# Binding a PTS sugar transporter IIB subunit

A methionine juts from a helix of the target, subunit IIB of a Brachyspira PTS sugar transporter, in a greasy patch bordered by charged side chains and loops.

Target sequence: MKKILVVCRTGMGTSMLLKIKVEQIISSLNLDAEVYHDVTSAISVYNDIDILITMKDLADEFKGKFPIVIGVASINKEEIKSKILEALK

Starting binder, a 66-residue minibinder: SIFSRKEMMRITENDMREFLIEYFGPPGAPEAKQPMSAEEIAMNVYKILKKKYPENERLIWRILFN

Predicted structure:
Amino acid sequence: MKKILVVCRTGMGTSMLLKIKVEQIISSLNLDAEVYHDVTSAISVYNDIDILITMKDLADEFKGKFPIVIGVASINKEEIKSKILEALK
Amino acid sequence: SIFSRKEMMRITENDMREFLIEYFGPPGAPEAKQPMSAEEIAMNVYKILKKKYPENERLIWRILFN
């Protein structure tokens, strides 16, 4: 089971939205994963995160700090799905 | 009634999920036809929840925008 943390630089509403779309994609791909969301300041309270998903500009700040870091340019479900599939190759 | 932050976050997430389904189609449908920004989605959800839970308006705003 993979643990996915979704964060955005701005408020919980944006990270919540991204989380919901990631959950929909994970379900459509039949992946065994658990999805969390939070603000960036709360990242340090999470343990054993396999995949960090965030906006592209923030993703660069976290490269190397998680096994997989995915940065998206928009909250478009098809773009997010494409990025997830590419990262899981 | 007045909800805790945890309760209101759960309610907000559920209503956001329902909004996305109603305006963009079922979870498997592509979204390319009618893009809506994260801020626009949050505002729509805020307006819906404010109508349902007027006593919780400030907490709803804080959850969505802070």

All structures here are computed, and each mutation's effect is inferred from those models rather than measured. Each mutant is built on and compared with the working design, the best one so far. Residues belong to the binder unless marked as the target's.

## Helix 1 and the long loop

Met16→Trp/Glu31→Trp alters two contact points. Met16 rests against target Met16, Leu17 and Ile20, while Glu31 forms a salt bridge with target Lys21 and a hydrogen bond to the backbone of target Lys77. The thing to know about this pair is that it greatly weakens the predicted interaction. No reliable pose emerges. Either indole may be too bulky, and the salt bridge needs an acid.

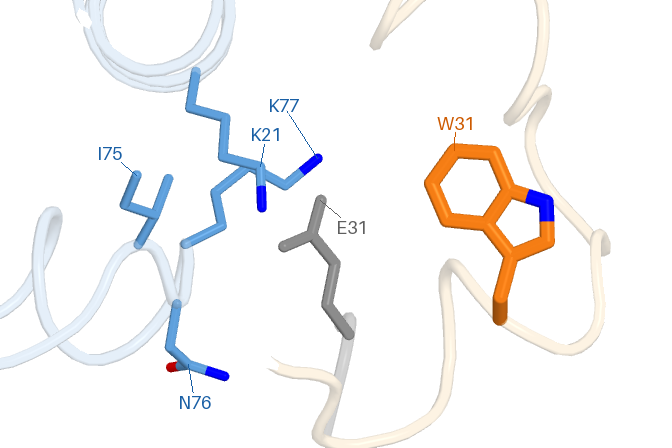
Glu31→Trp overlaid on the earlier pose near target Lys21 and Lys77, with the old side chain gray, the new one orange and target residues blue. Here and below, any dashes link polar atoms that lie close in one sampled model; a bond that most other predictions lack is treated as absent in the text.

Arg17→Glu/Glu31→Tyr changes that same acid, along with an arginine that lies on target Ile20 and pairs with target Glu23. The mutant is expected to associate far less readily than the working design. Its placement is uncertain, but it gives up two salt bridges and would probably set one acid against another.

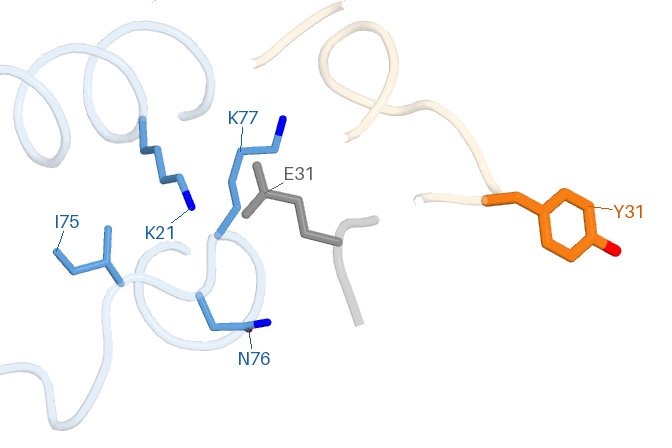
Glu31→Tyr overlaid on the earlier pose near target Lys21 and Lys77.

Pro26→Gly/Ile63→Val replaces a proline that grazes target Lys77 and a helix 3 residue whose backbone hydrogen-bonds to that of target Gly13. For predicted binding, the pair is harmful. The model cannot settle on a pose. Glycine may loosen the loop, or the smaller valine may support helix 3 less well.

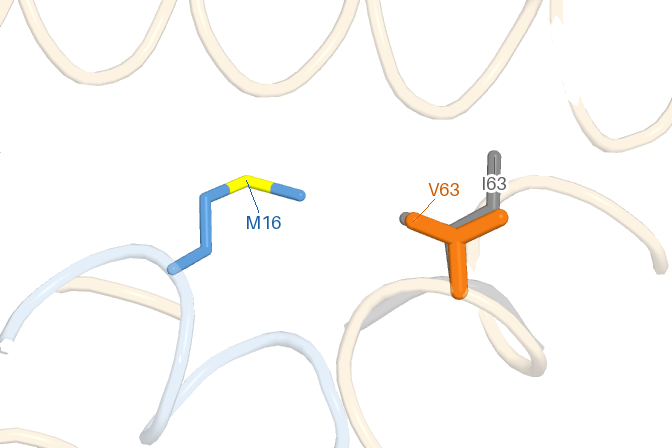
Ile63→Val beside target Met16.

Pro27→Ile/Pro30→Asn removes two loop prolines. Pro27 leans on target Gln24 and makes a backbone hydrogen bond to target Lys77, and Pro30 lies against target Glu78. The predicted interaction becomes much weaker, with no dependable pose. Proline restricts the backbone, so these rings plausibly hold the loop in its binding shape.

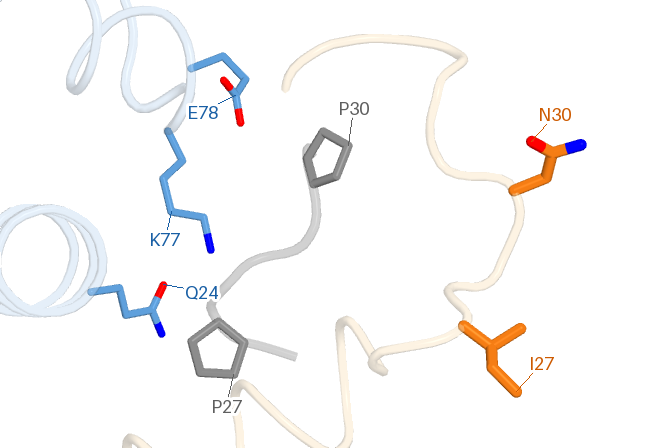
Pro27→Ile/Pro30→Asn overlaid on the earlier pose near target Gln24, Lys77 and Glu78.

In Thr12→Ile/Ala32→Glu, the threonine touches target Met16 and the alanine has no consistent partner. This mutant is predicted to associate more readily and becomes the working design. Ile12 keeps the methionine contact, Glu32 brushes target Asn76, and Met9 now meets target Met12. A fully hydrophobic side chain should suit the methionine better than threonine does, though neither mutation is tested alone.

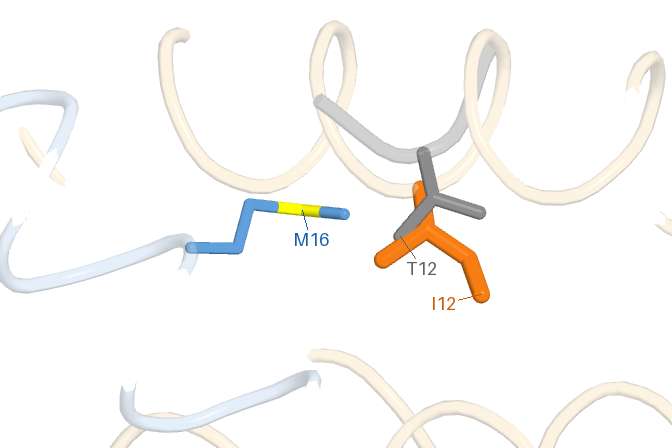
Thr12→Ile beside target Met16.

Glu31→Asp/Met36→Val shortens the acid that links target Lys21 and Lys77, and a loop residue that only skims target Ile75. For modelled binding the pair is beneficial, and both mutations carry forward. Asp31 retains glutamate's contacts and Val36 still skims target Ile75. Phe24 gains contact with target Lys21 and Ala29 a backbone hydrogen bond to target Lys77, while Ile63 loses its bond to target Gly13. The shorter side chains may let the loop sit closer.

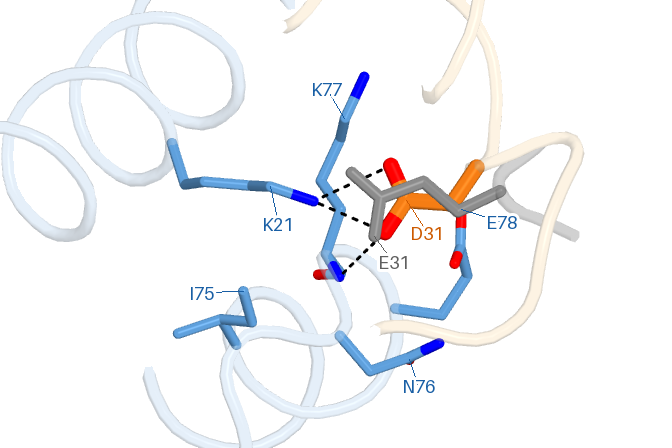
Glu31→Asp among target Lys21, Lys77 and Glu78.

## The hydrophobic patch and helix 2

Ile12→Leu/Ile41→Val changes residues lying on target Met16 and Leu17, respectively. The point to note is that it weakens the predicted interaction. Both contacts survive, so they do not explain the drop. Isoleucine's shape may simply fill one or both spots better.

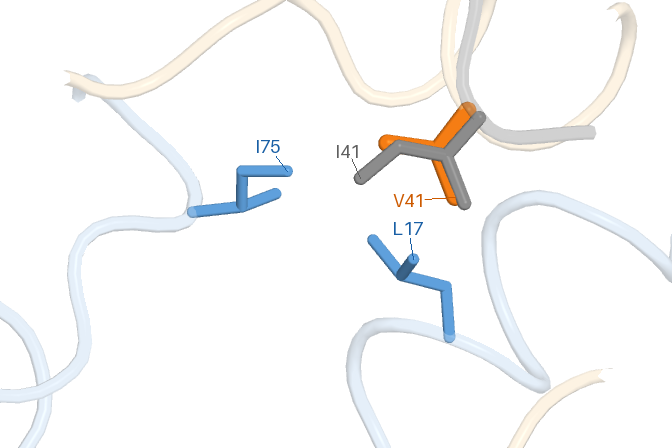
Ile41→Val near target Leu17 and Ile75.

Arg10→Lys/Phe24→Leu swaps an arginine with no steady partner and the ring that rests on target Lys21. The mutant is expected to associate much less readily, and it has no trustworthy pose. Losing the ring is the likelier cause, since a flat aromatic face can cover the hydrocarbon stem of a lysine.

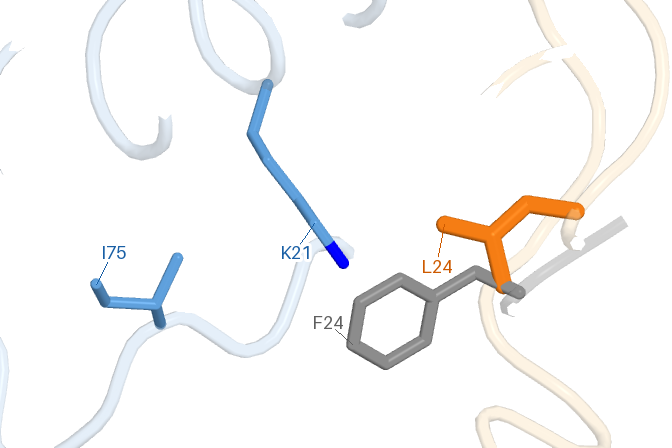
Phe24→Leu near target Lys21 and Ile75.

Ala42→Leu enlarges a helix 2 residue that makes no lasting contact with the target. For predicted binding it is beneficial, and it joins the working design. Leu42 reaches target Gly13, Ile63 regains its backbone bond there, and Pro26 gains one to target Lys77, although Ala38 and Glu39 leave target Thr14. Glycine has no side chain, so leucine probably fills open space above it.

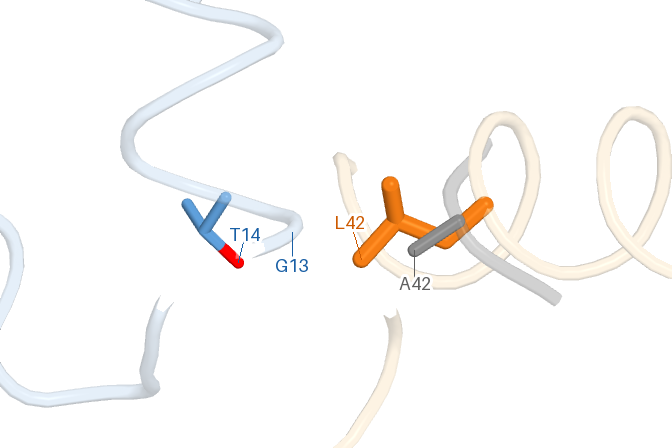
Ala42→Leu next to target Gly13 and Thr14.

## Charges and outlying contacts

Glu13→Val/Arg17→Ile replaces the salt-bridge partners of target Lys19 and Glu23, respectively; both also touch target Ile20. Together they sharply weaken the computed interaction. No convincing pose remains. Short, branched hydrophobic groups cannot pair with these charges, and they also favor a helix less.

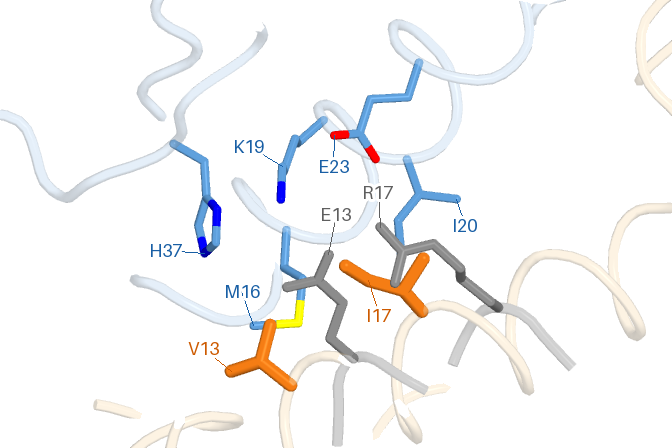
Glu13→Val/Arg17→Ile facing target Lys19, Ile20 and Glu23.

Arg5→Phe/Val36→Leu alters two residues in glancing contact with target Met12 and Ile75, respectively. The mutant is predicted to associate less readily. Phe5 finds no stable partner, Leu36 still only grazes the target, and Pro35 comes away from target Asn76. The added hydrophobic surface seems to buy no packing.

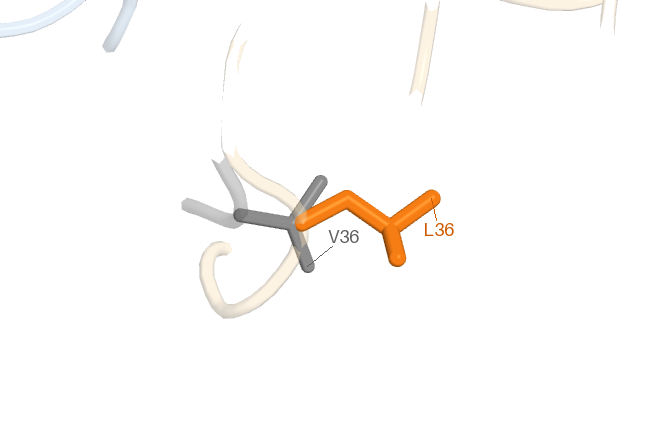
Val36→Leu, with no target residue close enough to show.

Asn14→Lys/Asn66→Gln changes one asparagine with no regular contact and another that lightly touches target Thr10, Gly11, Met12 and Val39. For predicted binding the pair is essentially inconsequential, and the working design stays. Lys14 is likewise unengaged and Gln66 brushes only target Gly11, which suggests that these peripheral side chains contribute little.

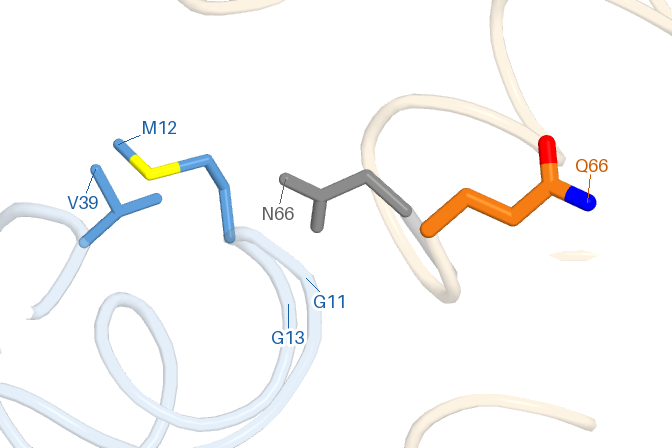
Asn66→Gln near target Gly11, Met12 and Val39.

## The loop and its flanking helices

Pro26→Phe replaces a residue whose backbone now hydrogen-bonds to target Lys77. The thing to know is that this single change greatly weakens the predicted interaction. Phe26 holds no steady contact, and Met9, Phe24 and Pro35 lose their packing against target Met16, Lys21 and Asn76, respectively. Such scattered losses suggest that the proline shapes the loop and positions its neighbors.

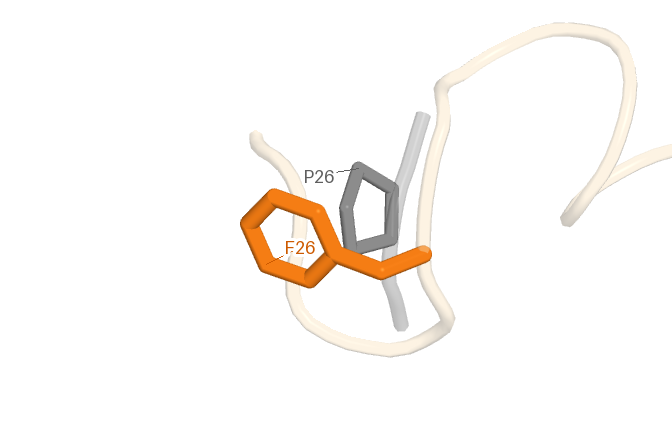
Pro26→Phe, with no target residue near enough to draw.

Pro26→Gly/Val36→Met changes the same proline and restores the original residue in the light contact with target Ile75. This mutant is expected to associate less readily. Gly26 keeps the backbone bond and Met36 only grazes the target, but Phe24 and Pro35 again lose their contacts. Lost rigidity would fit every substitution tried at position 26, though the methionine may contribute.

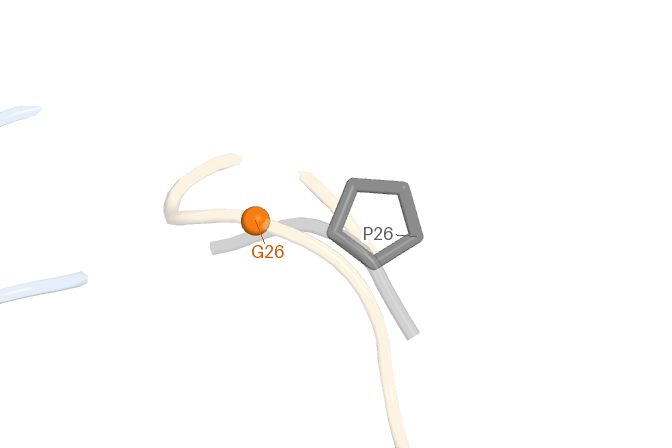
Pro26→Gly, with no target residue within drawing range.

Glu13→Trp/Asp31→Trp replaces the acids paired with target Lys19 and Lys21. For modelled binding this is very harmful. The binder cannot be placed with confidence, probably because two salt bridges give way to large, uncharged rings.

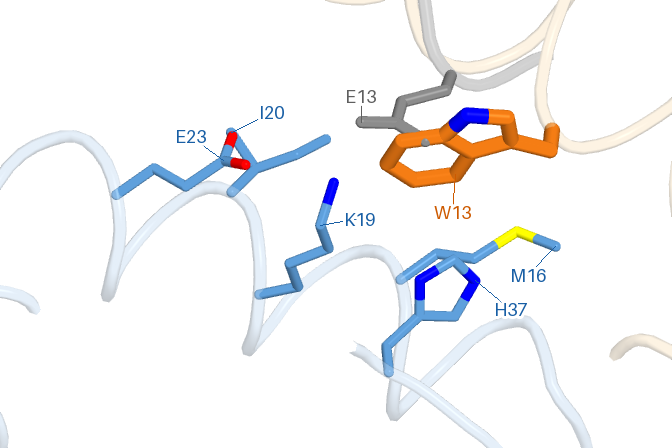
Glu13→Trp near target Met16, Lys19, Ile20 and Glu23.

Phe24→Leu/Asp31→Ser alters the ring and the acid that both engage target Lys21. The predicted interaction is far weaker. Leu24 hardly reaches that lysine, Ser31 has no persistent contact, and Pro26 and Pro27 lose their backbone bonds to target Lys77. Even a small polar replacement at position 31 fares badly in this pairing, which hints that charge matters as well as size.

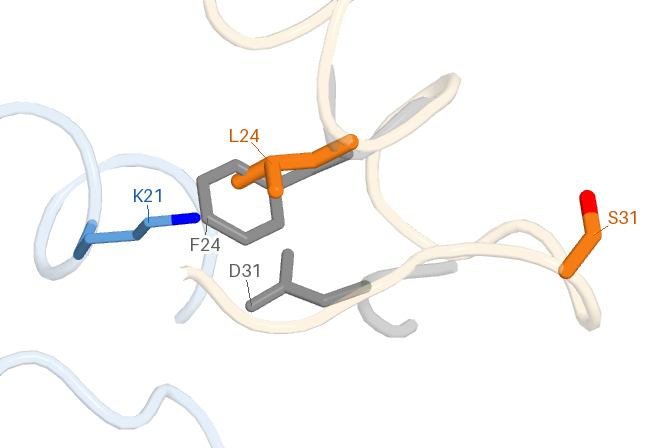
Phe24→Leu/Asp31→Ser near target Lys21, with the earlier binder overlaid on the new pose.

Leu42→Phe enlarges the side chain sitting on target Gly13. The mutant is expected to associate far less readily. Phe42 touches more of the target, adding Thr14 and Leu17, but Phe24, Pro26 and Pro35 lose their contacts. The ring probably overfills the space and levers the loop away.

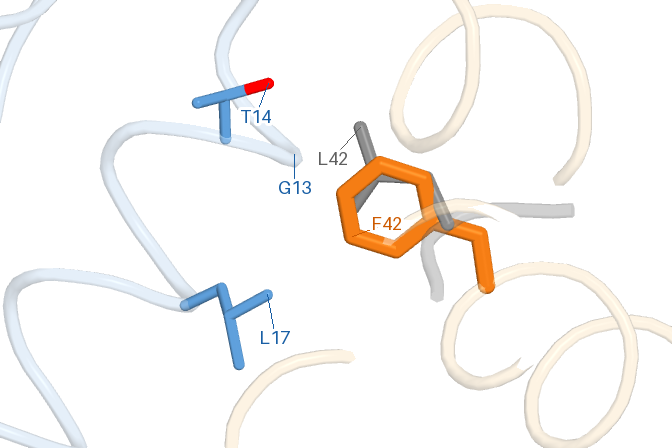
Leu42→Phe against target Gly13, Thr14 and Leu17.

## What the target wants

The best design carries Thr12→Ile/Glu31→Asp/Ala32→Glu/Met36→Val/Ala42→Leu. It has a confidently modelled interface and is predicted to bind far better than the starting binder.

Final sequence: SIFSRKEMMRIIENDMREFLIEYFGPPGAPDEKQPVSAEEILMNVYKILKKKYPENERLIWRILFN

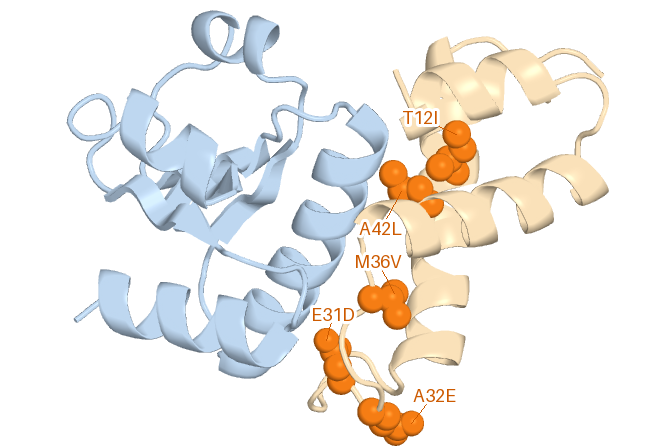
The whole final complex, with the target pale blue, the binder pale orange and side chains that differ from the start as orange spheres.

The predictions favor hydrophobic cover for target Met16, Leu17 and Ile20, supplied by Ile12, Met16, Leu20 and Ile41. Over target Gly13 they prefer leucine at position 42 to both the smaller alanine and the larger phenylalanine.

Around that patch they favor complementary charges: Glu13 for target Lys19, Arg17 for target Glu23, and an acid at position 31 for target Lys21, with Phe24 alongside. Prolines at 26, 27 and 30 appear to shape the loop that hydrogen-bonds to target Lys77. Much of this evidence comes from paired mutations, and only positions 26 and 42 are tested singly.

The models argue against removing the salt bridges, replacing these prolines, or putting bulky aromatics at positions 13, 16, 26, 31 and 42. Extra contact at one residue is a poor trade when the loop loses its hold.